User: The target is a winged helix-turn-helix domain-containing protein from Clostridioides mangenotii, and the binder is a nanobody.

Target sequence: MELVSGNDVYNNLITAINSNKDRPKLLKSILNYVESVNSTTFSKRGLTIDISKQETKFKKYEIKLTETEFNLLKFFMQNENRILTIEEISANVWGSEYYSNTNVVSVYVSYLRNKIDKKLDVKFIHTIGKRGYMFK

Starting nanobody: QVQLQESGGGLVQPGGSLRLSCTASESTFGILLMGWYRQISGKERELVARIVIANDGPDYSDSVKGRFTITRDNTKNTVYLQMNSLKRGDTAVYYCNAVRARSDSTESIWGQGTQVTVSS

Folding the sequences together gives this model.
Amino acid sequence: MELVSGNDVYNNLITAINSNKDRPKLLKSILNYVESVNSTTFSKRGLTIDISKQETKFKKYEIKLTETEFNLLKFFMQNENRILTIEEISANVWGSEYYSNTNVVSVYVSYLRNKIDKKLDVKFIHTIGKRGYMFK
Amino acid sequence: QVQLQESGGGLVQPGGSLRLSCTASESTFGILLMGWYRQISGKERELVARIVIANDGPDYSDSVKGRFTITRDNTKNTVYLQMNSLKRGDTAVYYCNAVRARSDSTESIWGQGTQVTVSS
């Protein structure tokens, strides 16, 4: 997990409240907590996305994705290490499960694989038979 | 067999507009996506815009977002690319693309291309 933990920010806030000390530190802890729960960054093995900027990088090299390709990668990275069904992917990326009965999901997975897995010579996106896909 | 016919290319001044069209011949059965790619001289073919046939959902490259608009007329099996605020860097051969479903795979179908030249 490459995210800043919400529990870490929460614990810092609780510590600042209990210590009844410096208001600037308390304010900073609150701001860090808000940023943590509104996480905009996901990372795995050098691959990073920034949701607020809609940016994708491998280490320090930018990867240019379309809006739909980015939304697909975002959904994968938000749900790493578990099988995502075609229905789930269709609903989350295209706003409708009706596209689970077409090859559109697999076509976009192929577009994403070409830009990430193949181009970087790594394997992030795994096909799990007919059940769907897994990001790991 | 599906064939793609492009039209609308040409010479235009910077800041000008062009509208490309791409008509699929015969059957559009199983077409998942249609759109345009372009090949700028000395570079690899790159996506410009595509549209998901089932819901007319558009998808654009960053370089054209806000300037180009892709639309579809289902009654004519035609996809349009409205290109506004054209720049010299948009000069390229523009290719229509369709992606068709097959049993266990997909097939990319390409047009022959139409030249767009942005020059004063």

Model: Every structure and outcome here is a computed view of the interface, and none is a laboratory measurement.

User: Numbering sequentially along each chain, is the nanobody replacement Thr106→Lys tolerated without loss of predicted affinity?

Model: No, predicted affinity falls sharply. Thr106, in CDR3, rests against the target's Val107, and the variant cannot be placed reliably on the target. A long, charged lysine may be a poor neighbor for that nonpolar side chain.

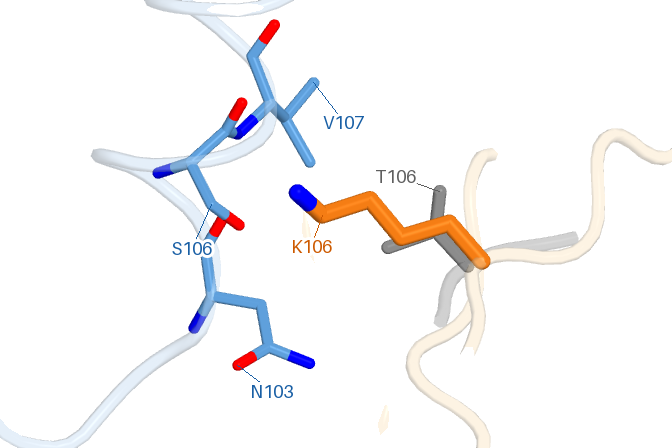
Thr106→Lys overlaid on the earlier pose near target Asn103, Ser106 and Val107, with the old side chain gray, the new one orange and target residues blue. In every panel, a dashed line is a polar contact in that particular model; the text follows the consensus of the predictions, so the two can differ.

User: Is Asp59→Gln something I'd regret ordering, going by predicted binding?

Model: Probably; predicted binding gets far worse. Asp59, in CDR2, hydrogen-bonds to the target's Thr66, Thr68 and Tyr108, and to the backbone of Thr68. Glutamine leaves the binding mode uncertain, perhaps because this cluster of donors needs a short, negatively charged acceptor.

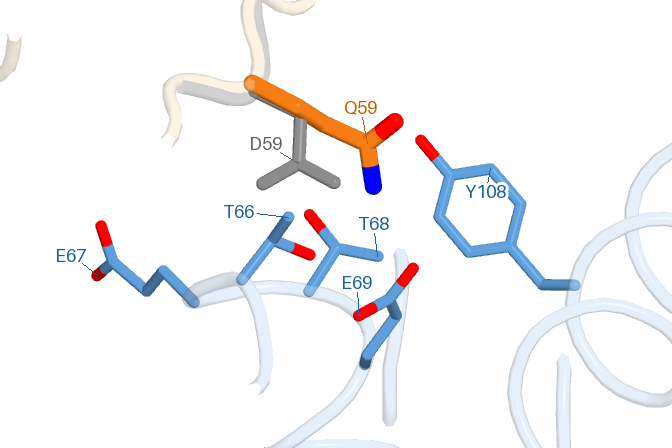
Asp59→Gln overlaid on the earlier pose beside target Thr66, Thr68 and Tyr108.

User: Does Val99→Phe improve predicted binding, or is it a liability?

Model: It's a major predicted liability. Val99, in CDR3, makes a nonpolar contact with the target's Val107. No dependable arrangement emerges with phenylalanine, whose ring may need more room than the site offers.

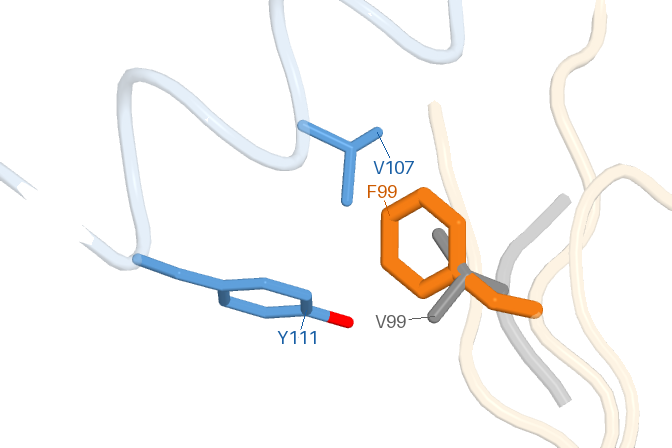
Val99→Phe near target Val107 and Tyr111.

User: Up, down, or flat: how does Asp59→Asn with Ala101→Tyr affect predicted binding?

Model: Down, steeply, with no reliable model of the complex. Asparagine keeps the size of Asp59 but drops its charge, while tyrosine adds bulk in CDR3 where Ala101 only grazes the target's Asn103. Either replacement could be responsible.

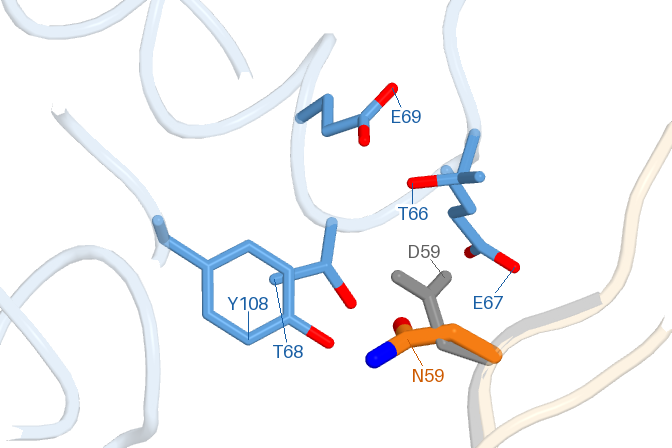
Asp59→Asn overlaid on the earlier pose near target Thr66, Thr68 and Tyr108.

User: Should Asp59→Ser with Thr106→Gln be considered a gain-of-binding variant?

Model: No, it is predicted to lose a great deal of binding, and its placement is unresolved. Serine probably cannot reach all the partners of Asp59, and glutamine puts a longer polar group where Thr106 meets the target's Val107. Their effects can't be separated.

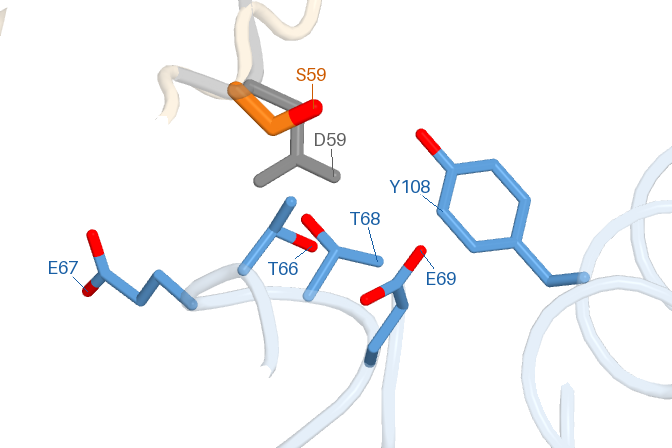
Asp59→Ser overlaid on the earlier pose beside target Thr66, Thr68 and Tyr108.

User: Imagine the best design so far with only Asp59→Tyr changed. How would its affinity compare?

Model: Its predicted affinity is much lower. The variant has no trustworthy fit to the target. One hydroxyl on a large ring seems unable to replace the compact carboxylate that links the target's Thr66, Thr68 and Tyr108.

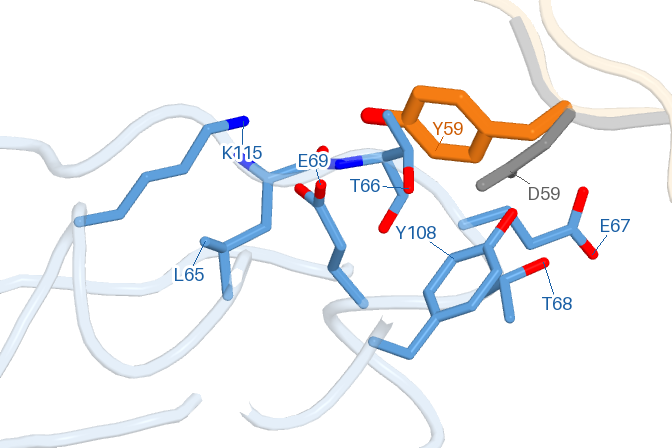
Asp59→Tyr overlaid on the earlier pose among target Thr66, Thr68, Tyr108 and Lys115.

User: Is Leu32→Tyr tolerated without loss of predicted affinity?

Model: No, predicted affinity is lost. Leu32, in CDR1, lies against the target's Asn103 and Val104. Tyrosine keeps both contacts and adds a hydrogen bond to Asn103, so the contacts alone don't explain the decline.

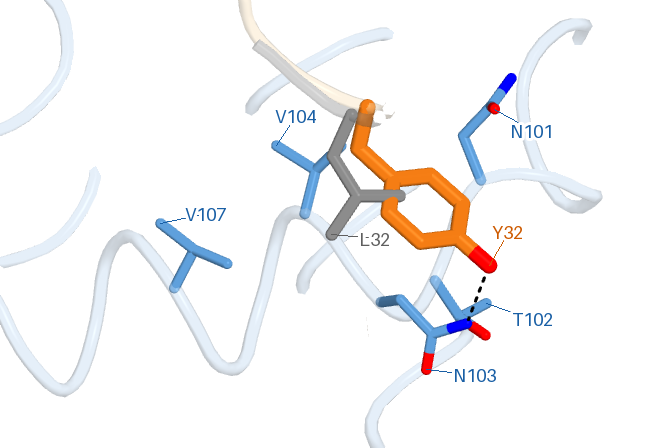
Leu32→Tyr beside target Asn103 and Val104.

User: Would I regret ordering Asp59→Thr with Ser105→Thr?

Model: Probably; computed binding is far worse, and the docking is uncertain. Ser105, in CDR3, only brushes the target's Asn103, whereas Asp59 holds several hydrogen bonds. Losing the aspartate is the likelier cause, though this pair doesn't isolate it.

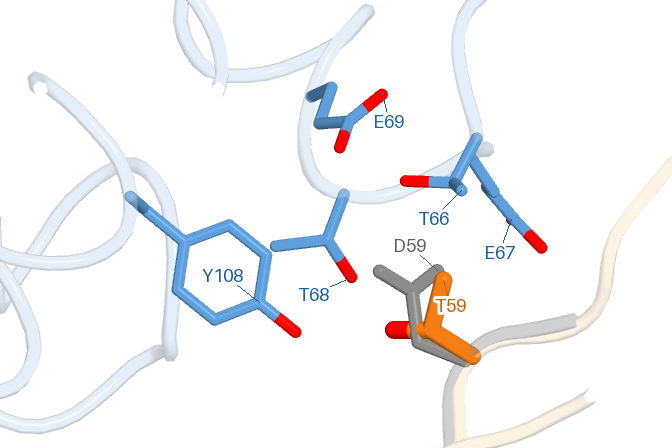
Asp59→Thr overlaid on the earlier pose near target Thr66, Thr68 and Tyr108.

User: Is Ala54→Asp a predicted improvement or a liability?

Model: It's a severe predicted liability. Ala54, in CDR2, has no consistent contact with the target, yet aspartate leaves the nanobody without a reliable placement. No lost contact accounts for this; the charge might disturb the loop or suit the nearby surface poorly.

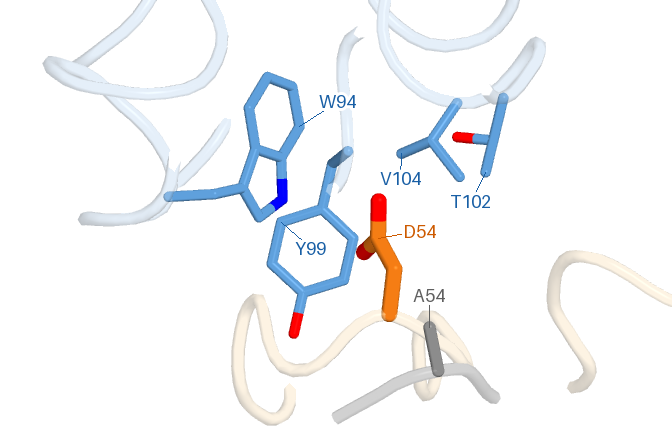
Ala54→Asp overlaid on the earlier pose near target Trp94, Tyr99 and Val104.

User: Does Leu33→Pro send predicted binding up, down, or leave it flat?

Model: Far down. Leu33, in CDR1, nestles against Val107, Tyr108 and Tyr111 on one face of a target helix. With proline the complex is poorly defined, plausibly because it covers less of this hydrophobic patch and constrains the backbone.

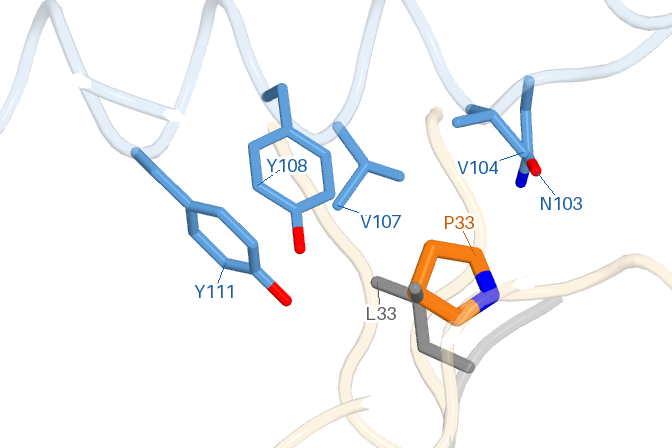
Leu33→Pro near target Val107, Tyr108 and Tyr111.

User: Does Leu32→Trp count as a gain-of-binding variant?

Model: No, it loses binding in the prediction. Tryptophan keeps leucine's contacts with the target's Asn103 and Val104 and also reaches Val107. Touching more surface doesn't help, and together with tyrosine, this suggests that large rings suit the position poorly.

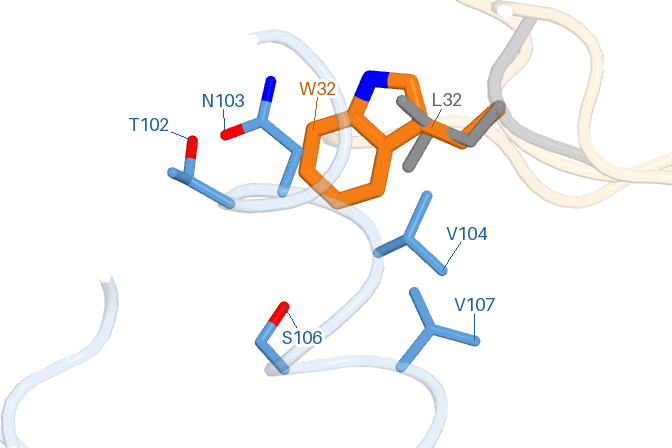
Leu32→Trp beside target Asn103, Val104 and Val107.

User: Suppose the only difference from the best design so far is Leu32→Asp. How would affinity compare?

Model: Predicted affinity is higher, and this becomes the best design so far. Aspartate stays against the target's Asn103 and hydrogen-bonds to it, while giving up Val104. Elsewhere, the nanobody's Arg50 loses its hydrogen bond and packing with target Tyr108. Tyrosine also bonded to Asn103, so the benefit may come from making that bond with a small or charged side chain.

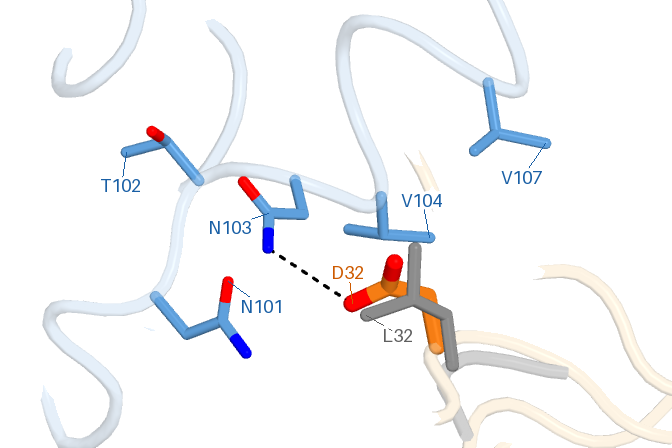
Leu32→Asp beside target Asn103 and Val104.

User: From that design, is Asp32→Leu with Val99→Thr tolerated without loss of predicted affinity?

Model: No, predicted affinity drops, so Asp32 and Val99 stay. Leucine regains the target's Val104 but loses the hydrogen bond to Asn103, and Thr99 only skims Val107 and Tyr111. The nanobody's Arg50 recovers its hold on Tyr108, while its Ala101 and Thr106 loosen from Asn103 and Val107, respectively. Undoing Asp32 could explain the drop by itself, so threonine's share is unknown.

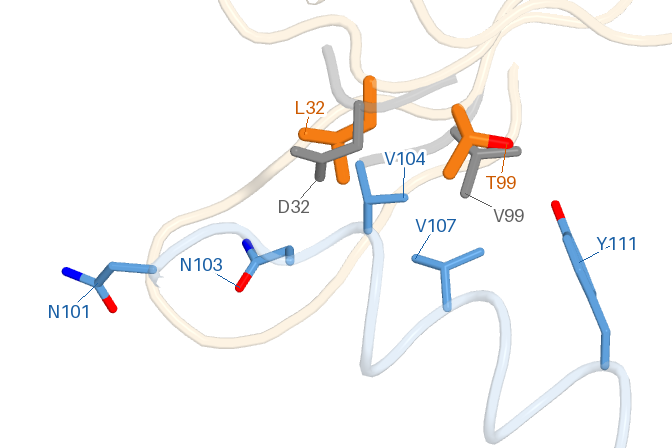
Asp32→Leu and Val99→Thr near target Asn103, Val104, Val107 and Tyr111.

User: Is Gly57→Ser with Ala101→Val something I'd regret ordering?

Model: No, it improves predicted binding, and both replacements join Asp32 in the best design so far. In CDR2, Gly57 has no lasting target contact, while serine lightly touches Trp94. Val101 sits against the target's Asn103 as alanine does, and the nanobody's Thr106 loses its contact with Val107. Valine may fill space better, or serine may steady its loop, but neither can be credited alone.

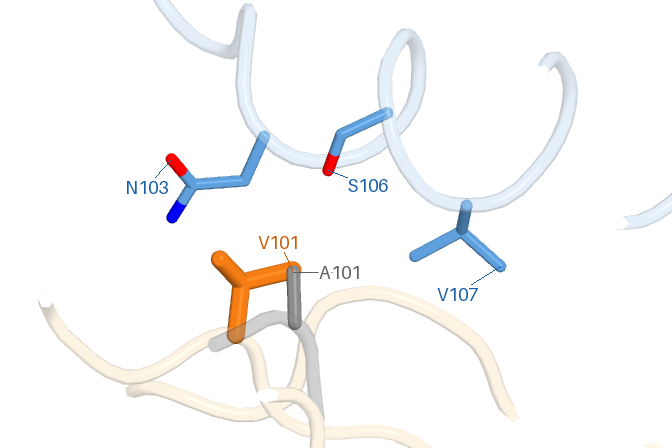
Ala101→Val near target Asn103, Ser106 and Val107.

User: Does Leu33→Phe improve predicted binding, or is it a liability?

Model: It's a large predicted liability, with no convincing bound arrangement. Phenylalanine is hydrophobic like leucine, so the patch formed by the target's Val107, Tyr108 and Tyr111 appears to select for shape too.

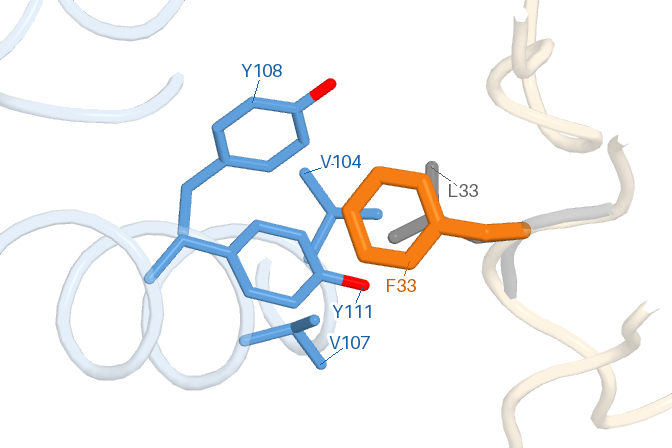
Leu33→Phe overlaid on the earlier pose against target Val107, Tyr108 and Tyr111.

User: Up, down, or flat: what does Arg50→Asn with Asp59→Thr do to predicted binding?

Model: Down, by a wide margin, and the placement becomes unreliable. Arg50, in CDR2, forms a salt bridge with the target's Glu69 and leans on Tyr111. Asparagine cannot supply that charge, and threonine removes the carboxylate at position 59, so either loss could matter.

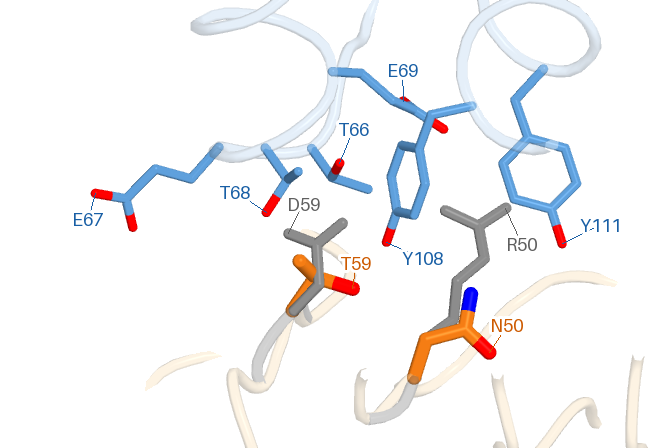
Arg50→Asn and Asp59→Thr overlaid on the earlier pose near target Thr68, Glu69, Tyr108 and Tyr111.

User: Should Arg50→Tyr with Asp59→Asn be considered a gain-of-binding variant?

Model: No, it is expected to bind far more weakly, and no clear binding mode emerges. Tyrosine might lie against the target's Tyr111 but cannot form a salt bridge with Glu69. Because Asp59 changes too, the importance of Arg50 itself stays unsettled.

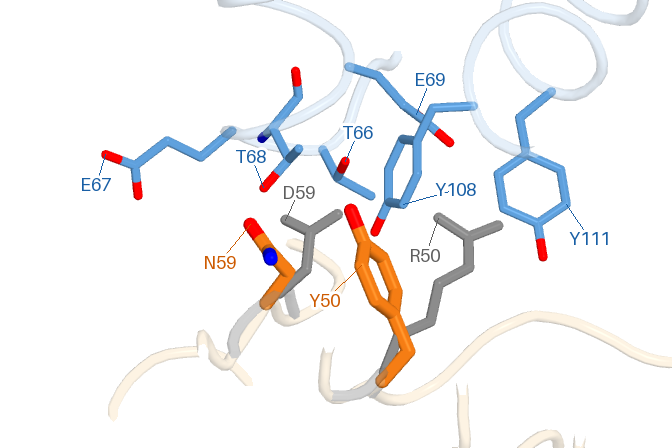
Arg50→Tyr and Asp59→Asn overlaid on the earlier pose near target Thr68, Glu69, Tyr108 and Tyr111.

User: Picture the best design so far with just Leu33→Tyr. How would its affinity compare?

Model: Its computed affinity is much lower, and its position on the target is in doubt. As with phenylalanine, the rigid ring probably fits badly where leucine meets the target's Val107, Tyr108 and Tyr111.

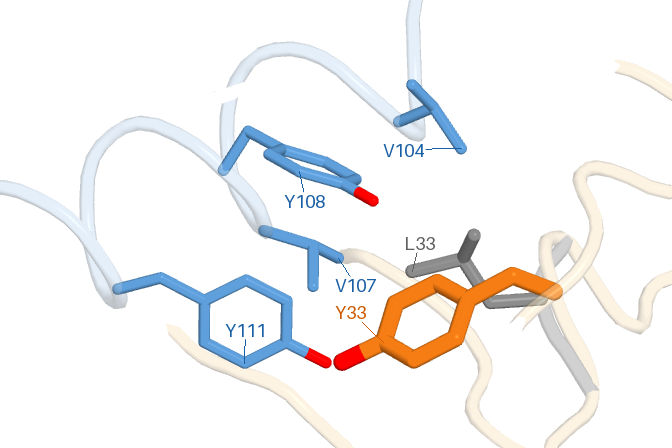
Leu33→Tyr overlaid on the earlier pose against target Val107, Tyr108 and Tyr111.

User: Which design is best overall?

Model: The one carrying Leu32→Asp, Gly57→Ser and Ala101→Val. It is predicted to bind far better than the starting nanobody, with moderate confidence in the modelled interface.

Its sequence is: QVQLQESGGGLVQPGGSLRLSCTASESTFGIDLMGWYRQISGKERELVARIVIANDSPDYSDSVKGRFTITRDNTKNTVYLQMNSLKRGDTAVYYCNAVRVRSDSTESIWGQGTQVTVSS

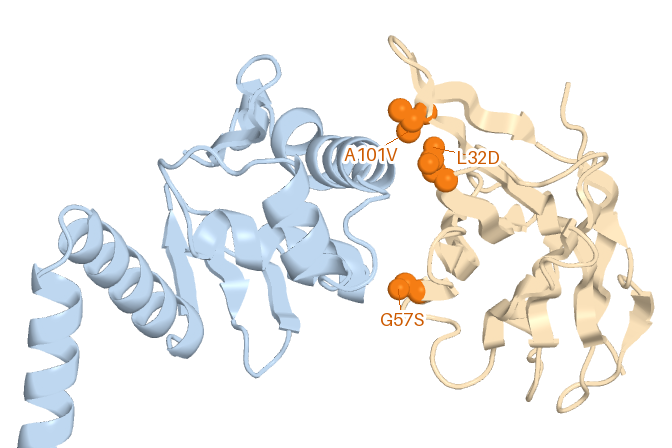
The whole final complex, with the target pale blue, the nanobody pale orange and side chains that differ from the start as orange spheres.

User: What does this target want from a binder?

Model: The predictions favor a short, acidic side chain at nanobody position 59, where aspartate bonds to the target's Thr66, Thr68 and Tyr108. Every variant lacking it fares far worse, though only glutamine and tyrosine are tried alone. They also favor compact aliphatic side chains on the target's hydrophobic helix face: Leu33 against Val107, Tyr108 and Tyr111, and Val99 against Val107.

At the target's Asn103, they favor a small hydrogen-bonding partner, Asp32, with Val101 alongside, although valine's benefit is seen only together with Ser57. The modelled interface also pairs the nanobody's Arg50 with Glu69, its framework Lys65 with Glu67, and its Val52 with Val104, none of them tested individually.

The predictions argue against aromatic rings at nanobody positions 32, 33, 59 and 99, and against proline at 33, aspartate at 54 and lysine at 106. Here, size and chemical fit appear to matter more than simply adding contacts.